Antibody Fv variants against a Spirochaetota DUF503 domain-containing protein

The starting design was an antibody Fv whose heavy chain (HC) and light chain (LC) sat across a helix, loop and strand of a DUF503 domain-containing protein from Spirochaetota. All structures and binding changes described here were predicted by a computational model, not observed in experiments.

Target: MFIIIGYVKFFIEEASSLKDRRNIVKSVLRSLKNRFNISLVEWEDGEDFHYGKIGISAICNGRSSVNSLKEKIINFIDSYYPGRICDYSFQIEDIGDFDR

Starting design: VH: EVQLQESGPSLVKPSQTLSLTCSVTGDFEDDDVWSWIRKFPGNKLEYMGYIKFDGDTWYHPSLKSRISITRDTSKNQYYLQLNSVTTEDTATYYCARQGDNYWGQGTSVTVSS VL: DIVLTQSPATLSVTPGDSVSLSCRASQSVDIKIHWYQQKSHESPRLLIKYTSLLISGIPSRFSGSGSGTDFTLSINSVETEDFGMYFCQQTGHYPFTFGGGTKLEIK

Modelled complex:
């Protein structure tokens, strides 16, 4: 059993304030939640209201499922903000080795 | 899986309007975004534009005065219209789903008198 | 517009060789380079997004690297099915643009 943990940062050209960025990012989170069985948070470590950042985690049964999910999340954000992803990182952990 | 198929005339005369259809079947979502790309003779690719589910569009600046991308969501069809074509518009035209950038088979169009 | 210069224009190799294809941007595009393969009589197929994200179903012998203006597609141990055209695309600046391509052909 595997866990994926990561984030995606993307440019939001139309954002005009921190409140506006927050509303846009929350809309993206809502849409991701509706499409995928994943945990999501808005990640407000950005210095510019034109950048949205989201935190992501999920548990998957296999490594191929983890890689597929990563790609689908990227593709979803990319469909609305084409070519606007400026940074992302994902870690994959095998949690079947829990010592409990 | 999603399937995309481009269709339309293979020959268009200069000054006419080129009209192409992208028909989408299979595994797609209502809020997917669709784009048009063309490949000229000599392997030059040009990203022409896209349409979002809400009807919002973006067009390449060099085409903006004569391109239109529209949709009919009840038919799952997306349309490219290019007005006032010249021989320089001879190309293979592709539709694609934005995001995963999955392309259709393409349709070859020749602009010739 | 951002110009992408791909080199070499043609690369002749024997199956089993390892190769690197270059894409150089006229100004920085950050990590926003994507790689496509197009075989004869086929539509382009996405291999890699955002410099290094390998797409599902693409063999692990393909990899991407770079940032800013200089990008590389690497094929470790070329197979006969890999021959064809390779294009890079940038999405860092509108309009999105493609490189002129590299033809990978059998020696």
């Amino acid at each position: 059993m595997f866990i994926i943990i990561g984030y995606v940062k993307f440019f939001i050209e139309e954002a005009s304030s921190l409140k506006d960025r927050r509303n846009i990012v929350k809309s993206v989170l809502r849409s991701l939640k509706n499409r995928f069985n994943i945990s999501l948070v808005e990640w407000e470590d950005g210095e510019d209201f034109h950048y949205g950042k989201i935190g992501i985690s999920a548990i998957c049964n296999g490594r191929s499922s983890v890689n597929s999910l990563k790609e689908k999340i990227i593709n979803f954000i990319d469909s609305y903000y084409p070519g606007r992803i400026c940074d992302y990182s994902f870690q994959i952990e095998d949690i079947g080795d829990f010592d409990r | 899986e999603v399937q995309l198929q481009e269709s339309g005339p293979s020959l268009v005369k200069p000054s006419q309007t080129l009209s192409l259809t992208c028909s989408v079947t299979g595994d797609f979502e209502d809020d997917d975004v669709w784009s048009w790309i063309r490949k000229f003779p000599g392997n030059k690719l040009e990203y022409m534009g896209y349409i979002k589910f809400d009807g919002d569009t973006w067009y390449h600046p060099s085409l903006k005065s004569r391109i239109s991308i529209t949709r009919d969501t009840s038919k799952n069809q997306y349309y490219l219209q290019l007005n006032s074509v010249t021989t320089e518009d001879t190309a293979t035209y592709y539709c694609a789903r934005q995001g995963d950038n999955y392309w259709g088979q393409g349709t070859s169009v020749t602009v010739s008198s | 517009d951002i110009v992408l210069t791909q080199s070499p224009a043609t690369l002749s190799v024997t199956p089993g060789d390892s190769v690197s294809l270059s894409c150089r941007a006229s100004q920085s595009v950050d990590i926003k380079i994507h790689w496509y393969q197009q075989k004869s009589h086929e539509s382009p197929r996405l291999l890699i997004k955002y410099t290094s994200l390998l797409i599902s179903g693409i063999p692990s012998r393909f990899s991407g690297s770079g940032s800013g203006t200089d990008f590389t597609l690497s094929i470790n141990s070329v197979e006969t099915e890999d021959f064809g055209m390779y294009f890079c695309q940038q999405t860092g600046h509108y309009p999105f643009t493609f490189g002129g391509g590299t033809k990978l052909e059998i020696k």

Numbering is sequential along each chain, and residues without an HC or LC label belong to the target. HC D31 and HC D32 formed salt bridges with R35, while other HC side chains lay against S79, Y80 and P82, where the helix turns into the loop. The LC reached from K70 in that helix to Y88 in the strand, with LC Y50 between the two and LC K49 paired with D78. Each variant was made from the best design so far, called the baseline.

1. HC N101H, LC L53I and LC Y94F were tried together. LC L53 had rested on K70 and I74, LC Y94 had grazed E13, P82 and R84, and HC N101 had no stable contact. The variant scored below the baseline and was dropped. LC I53 touched Y88 instead of the helix, a possible cost that could not be separated from the other mutations.

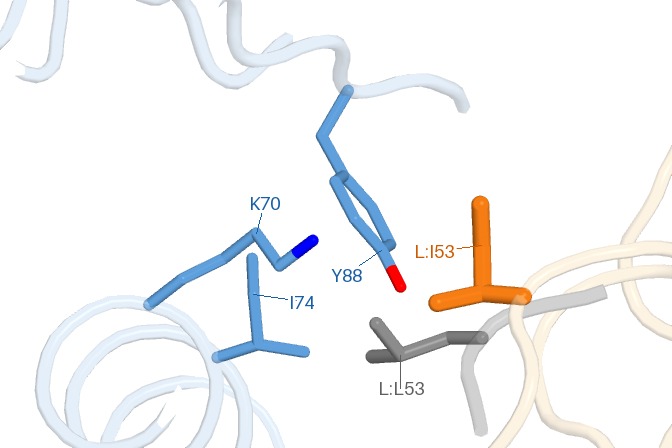
LC L53I beside target K70, I74 and Y88, with the old side chain gray, the new one orange and target residues blue. Dashes in these pictures mark polar contacts in a single prediction; a bond that most other predictions lack is treated as absent in the text.

2. LC Y50T replaced a tyrosine that packed against I74, D78, G83, I85 and Y88 and hydrogen-bonded to D78 and the backbone of G83, R84 and I85. Predicted binding was weaker, so the tyrosine stayed. Threonine reached only Y88. It also has a hydroxyl, but was probably too short to deliver it to the loop.

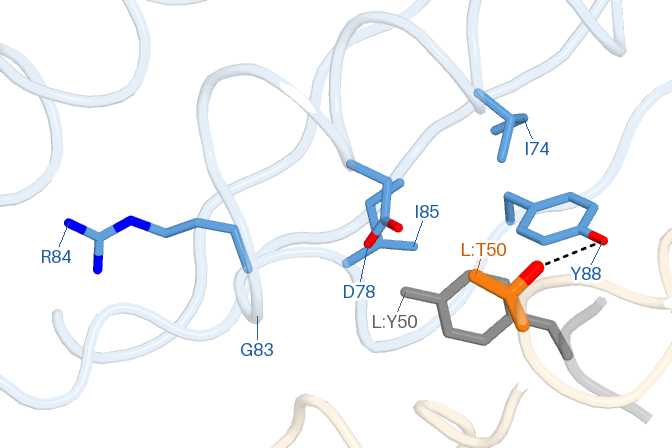
LC Y50T with target I74, D78, G83, R84, I85 and Y88.

3. HC D31I exchanged an aspartate, salt-bridged to R35, for a hydrophobic residue. The mutation was predicted to improve binding and entered the baseline. Isoleucine lay against F76 and S79, and HC V33 gained contact with P82. Covering this part of the helix was apparently worth more than the salt bridge, perhaps because R35 still had HC D32 as a partner.

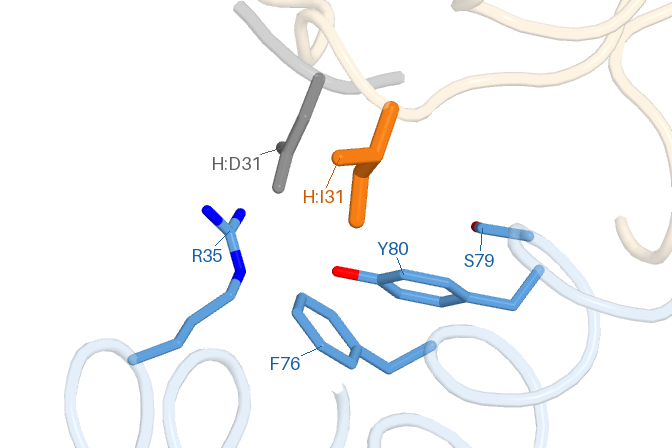
HC D31I with target R35, F76, S79 and Y80.

4. This variant combined HC F53Y, LC I31S and LC G92A. HC F53 had contacted Y80, LC I31 had covered C86, D87 and Y88, and LC G92 had brushed R84. By the model, it was far less likely to bind, and it was discarded. No reliable placement on the target emerged, so contacts could not explain the result.

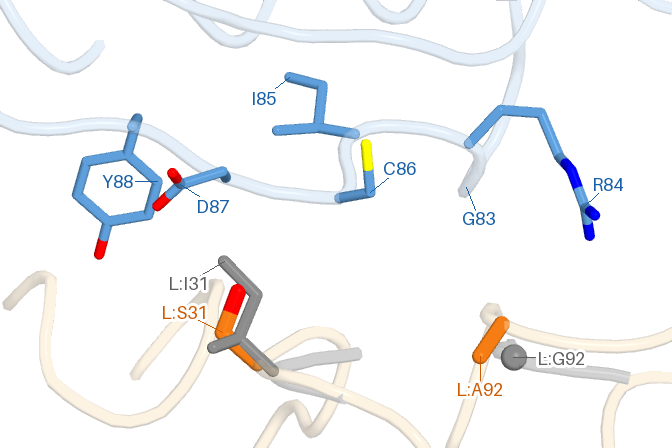
LC I31S and LC G92A, overlaid on the earlier design's pose, with target G83 through Y88.

5. LC I31F put an aromatic ring where isoleucine had met C86, D87 and Y88. The modelled interaction got weaker, and the baseline stood. Phenylalanine kept those partners and added I85, but HC I31 lost S79 and HC V33 lost P82. Extra bulk on the strand may have shifted the Fv at the expense of the HC.

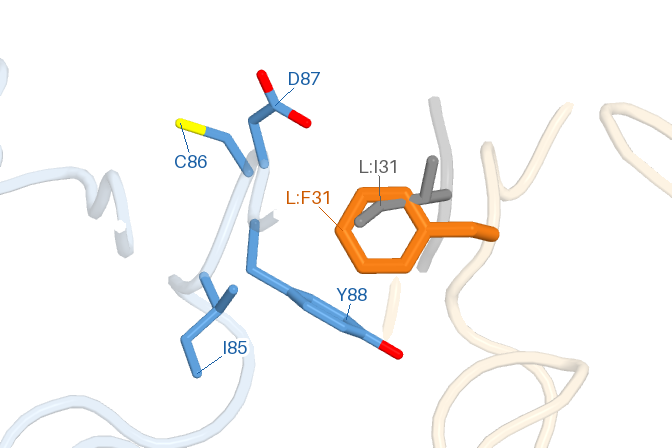
LC I31F with target I85 through Y88.

6. HC I31D restored aspartate in place of the isoleucine on F76 and S79, and HC W58R changed a residue with no lasting contact. The pair scored far below the baseline and was rejected. HC D31 regained R35 and touched Y80. HC R58 paired with E13 and hydrogen-bonded to the P82 backbone, but sat near the positive R84. Lost helix packing probably hurt, in line with variant 3, and repulsion may have added to it.

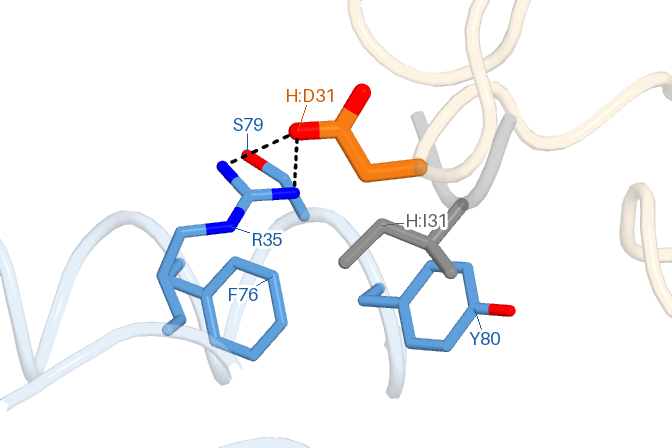
HC I31D with target R35, F76, S79 and Y80.

7. LC D30E came with LC K32Q. The aspartate had only skimmed C86, while the lysine lay against R84, I85 and C86, its charge close to that of R84. Predicted binding was stronger, and both mutations were carried forward. LC E30 packed against C86, LC Q32 kept I85 and C86, and the LC G92 backbone gained a hydrogen bond to R84. Relief of repulsion was a plausible cause, although neither mutation was tested alone.

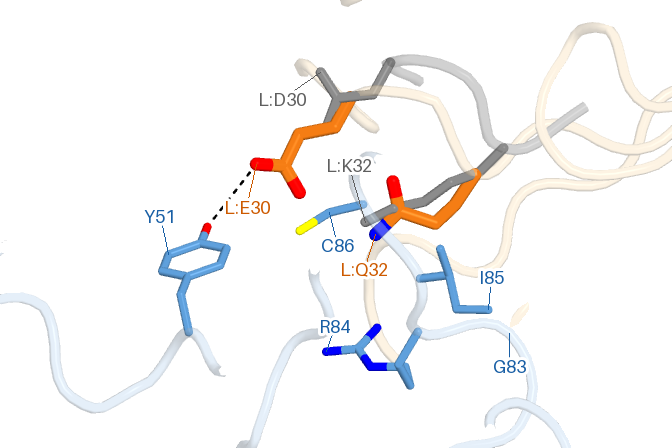
LC K32Q and LC D30E with target Y51 and G83 through C86.

8. HC V33A trimmed a valine that touched S79 and P82. The variant scored about level with the baseline, which kept its valine. Alanine hardly reached S79, and LC E30 lost C86, suggesting that these contacts contributed little.

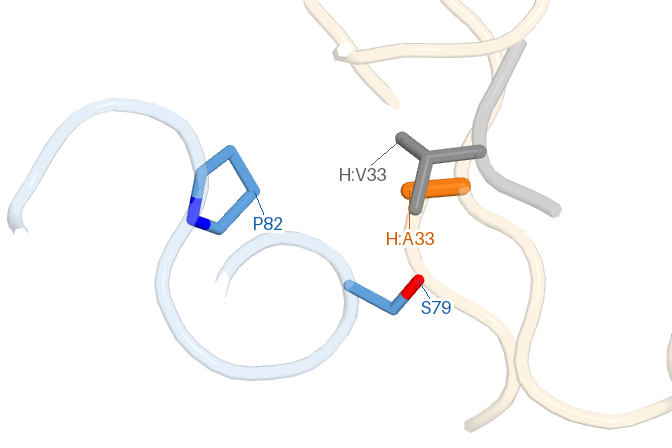
HC V33A with target S79 and P82.

9. LC G92S added a small side chain to a residue whose backbone hydrogen-bonded to R84. Predicted binding was essentially unchanged, and glycine was retained. Serine made the same bond, which presumably depended little on the side chain.

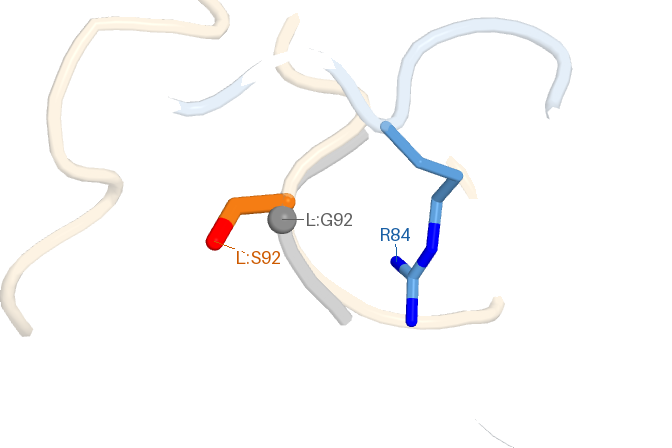
LC G92S with target R84.

10. HC F53W, LC Q32E and LC G92D altered the residues contacting Y80, the I85–C86 pair and R84, respectively. The modelled interaction got much weaker, and none was kept. Both LC positions held their contacts and the tryptophan added S79, while LC E30 lost C86 and LC I31 lost I85. These modest changes did not account for so large a drop. Crowding two more acids near LC E30 was one possible cost.

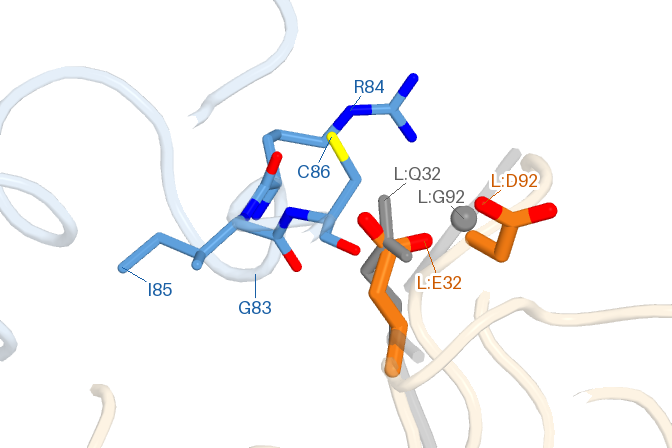
LC Q32E and LC G92D with target G83 through C86.

11. LC Q32R placed a positive charge where glutamine had rested on I85 and C86. It was predicted to impair binding and was set aside. Arginine kept both contacts but also pressed against R84. The likely repulsion supported the interpretation of variant 7.

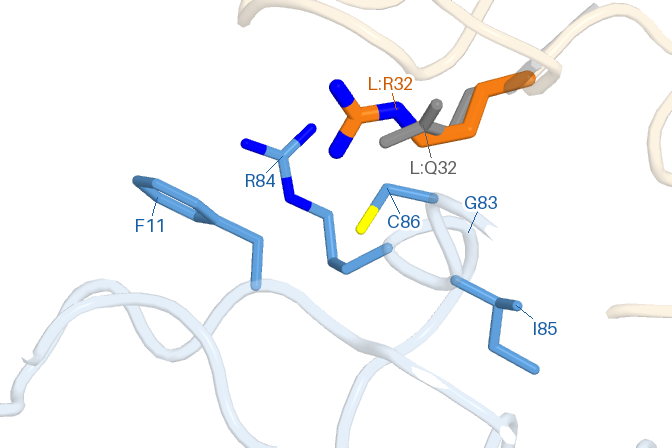
LC Q32R with target F11 and G83 through C86.

12. HC F53T removed the ring touching Y80, and LC Y50F removed the hydroxyl from the tyrosine bonded to D78 and the G83–I85 backbone. The variant scored far below the baseline and went no further. LC F50 still packed between helix and strand but made no hydrogen bonds, and HC T53 had no stable partner. Loss of the polar network probably mattered, as in variant 2, though the HC mutation may have shared the blame.

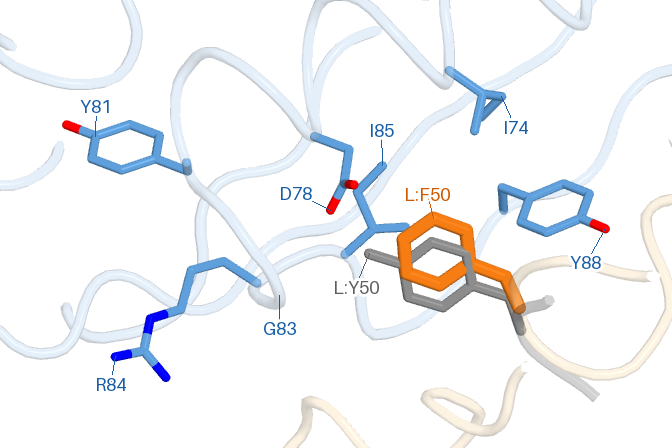
LC Y50F with target I74, D78, Y81, G83 through I85, and Y88.

13. LC L53N swapped the leucine on I74 for a polar residue of similar size. The model made this variant less likely to bind, so leucine remained. Asparagine only brushed K70, I74 and Y88, and its amide was presumably a poor match for the nonpolar I74.

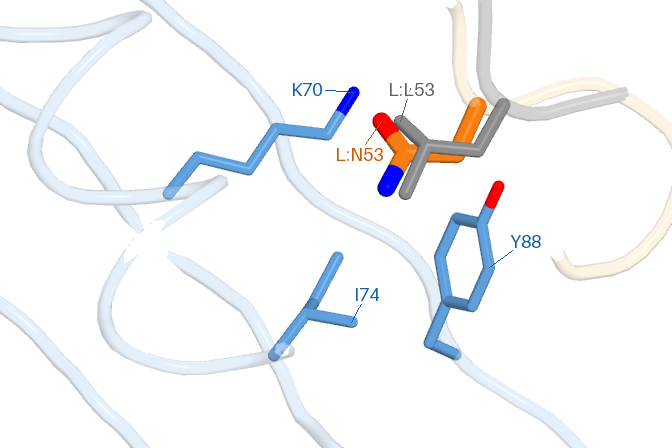
LC L53N with target K70, I74 and Y88.

14. HC Y50S, HC K52N and LC T91R changed three residues around the target loop. HC Y50 had lain against P82, HC K52 had hydrogen-bonded to the Y80 backbone, and LC T91 had bonded to G83 and R84. Predicted binding was far weaker, and the baseline was kept. The model gave no dependable arrangement for the complex, leaving the role of each mutation unresolved.

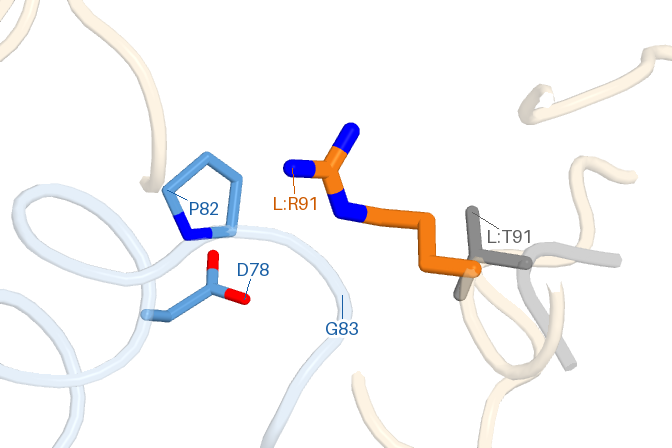
LC T91R with target D78, P82 and G83.

15. HC Y50W, HC F53Q and LC I31F replaced side chains that covered P82, Y80 and the I85–Y88 stretch, respectively. By the model, the combination was much less likely to bind, and it was abandoned. Its position on the target was too uncertain for contacts to be read. LC I31F had been unfavorable alone, but its share here was unknown.

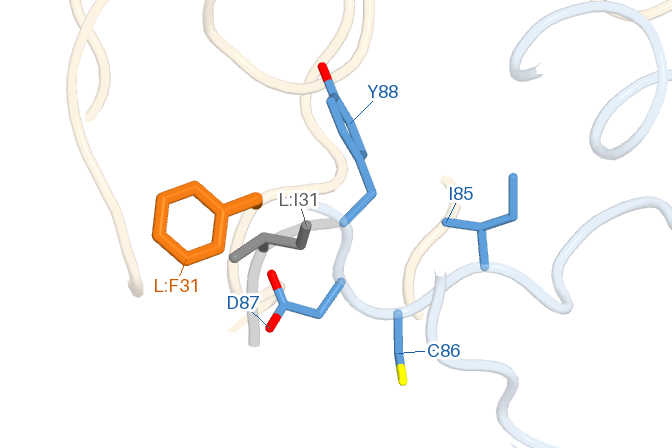
LC I31F with target I85 through Y88.

16. LC Q32V substituted a short, branched residue for the glutamine on I85 and C86. The modelled interaction weakened, and glutamine stayed. Valine touched only C86, and LC I31 lost I85 as well. Avoiding positive charge thus seemed insufficient here, and reaching I85 probably mattered too.

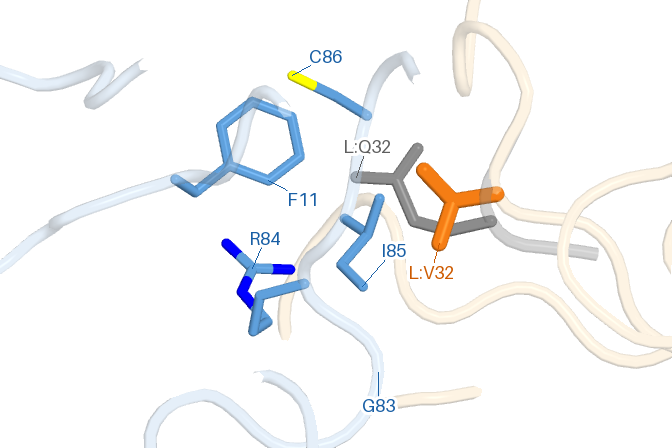
LC Q32V with target F11 and G83 through C86.

17. HC D100K, LC I31V and LC I55L were made together. In the baseline, HC D100 and LC I55 had no persistent contacts, and LC I31 spanned I85 to Y88. The variant scored above the baseline and replaced it. HC K100 packed against N75, LC V31 kept C86 and Y88, LC L55 grazed E71, and LC Y50 gained packing and a backbone hydrogen bond with Y88. The smaller valine may have let the strand settle closer, or lysine may have suited a helix bearing E71 and D78, but no mutation could be credited alone.

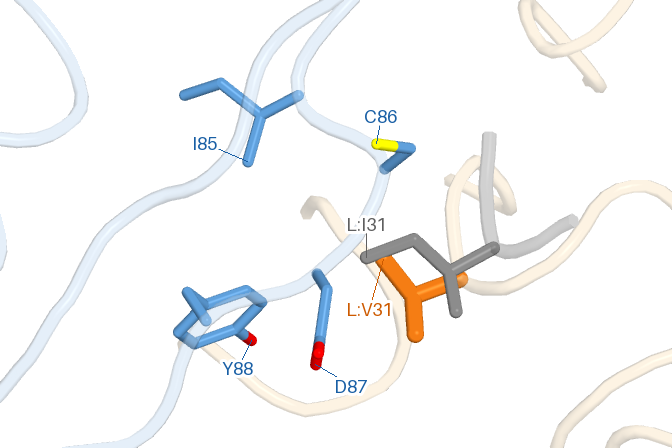
LC I31V with target I85 through Y88.

18. LC V31F enlarged the valine lying on C86 and Y88. The mutation was predicted to impair binding and was not adopted. Phenylalanine touched C86 and D87 but lost Y88. As in variant 5, a ring seemed too bulky to sit well on the strand.

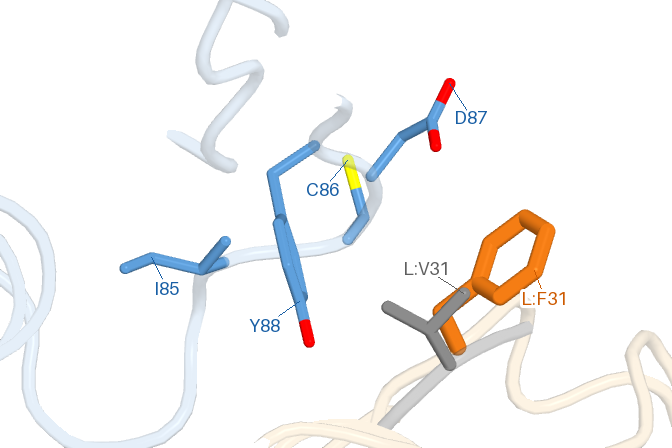
LC V31F with target I85 through Y88.

The best design was variant 17, which carried HC D31I, HC D100K, LC D30E, LC I31V, LC K32Q and LC I55L. It scored far above the starting design, and its interface was predicted with confidence.

Final design: VH: EVQLQESGPSLVKPSQTLSLTCSVTGDFEDIDVWSWIRKFPGNKLEYMGYIKFDGDTWYHPSLKSRISITRDTSKNQYYLQLNSVTTEDTATYYCARQGKNYWGQGTSVTVSS VL: DIVLTQSPATLSVTPGDSVSLSCRASQSVEVQIHWYQQKSHESPRLLIKYTSLLLSGIPSRFSGSGSGTDFTLSINSVETEDFGMYFCQQTGHYPFTFGGGTKLEIK

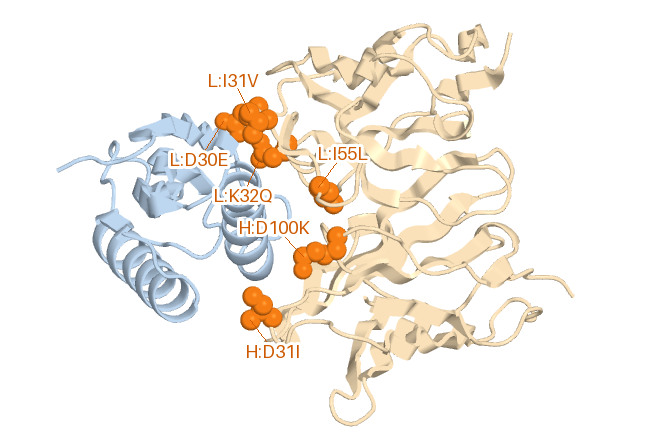
The final complex, with the target pale blue, the binder pale orange and side chains that differ from the start as orange spheres.

Overall, the predictions favored a binder that hydrogen-bonded to the target's G83–I85 loop and packed on both sides of it. Tyrosine at LC 50 appeared central, with its ring between helix and strand and its hydroxyl at D78 and the loop backbone. The helix was best matched by hydrophobic side chains, namely isoleucine at HC 31 for F76 and S79 and leucine at LC 53 for I74. Along the strand, the model preferred a compact aliphatic residue at LC 31 and a neutral one long enough to reach I85, such as glutamine, at LC 32. Alanine at HC 33 and serine at LC 92 were tolerated.

The predictions argued against positive charge beside R84, phenylalanine at LC 31 and asparagine at LC 53. Added acids at LC 32 and LC 92, and replacements of HC Y50, HC K52, HC F53 or LC T91, appeared only in combinations that scored far lower, so they called for caution without being individually ruled out.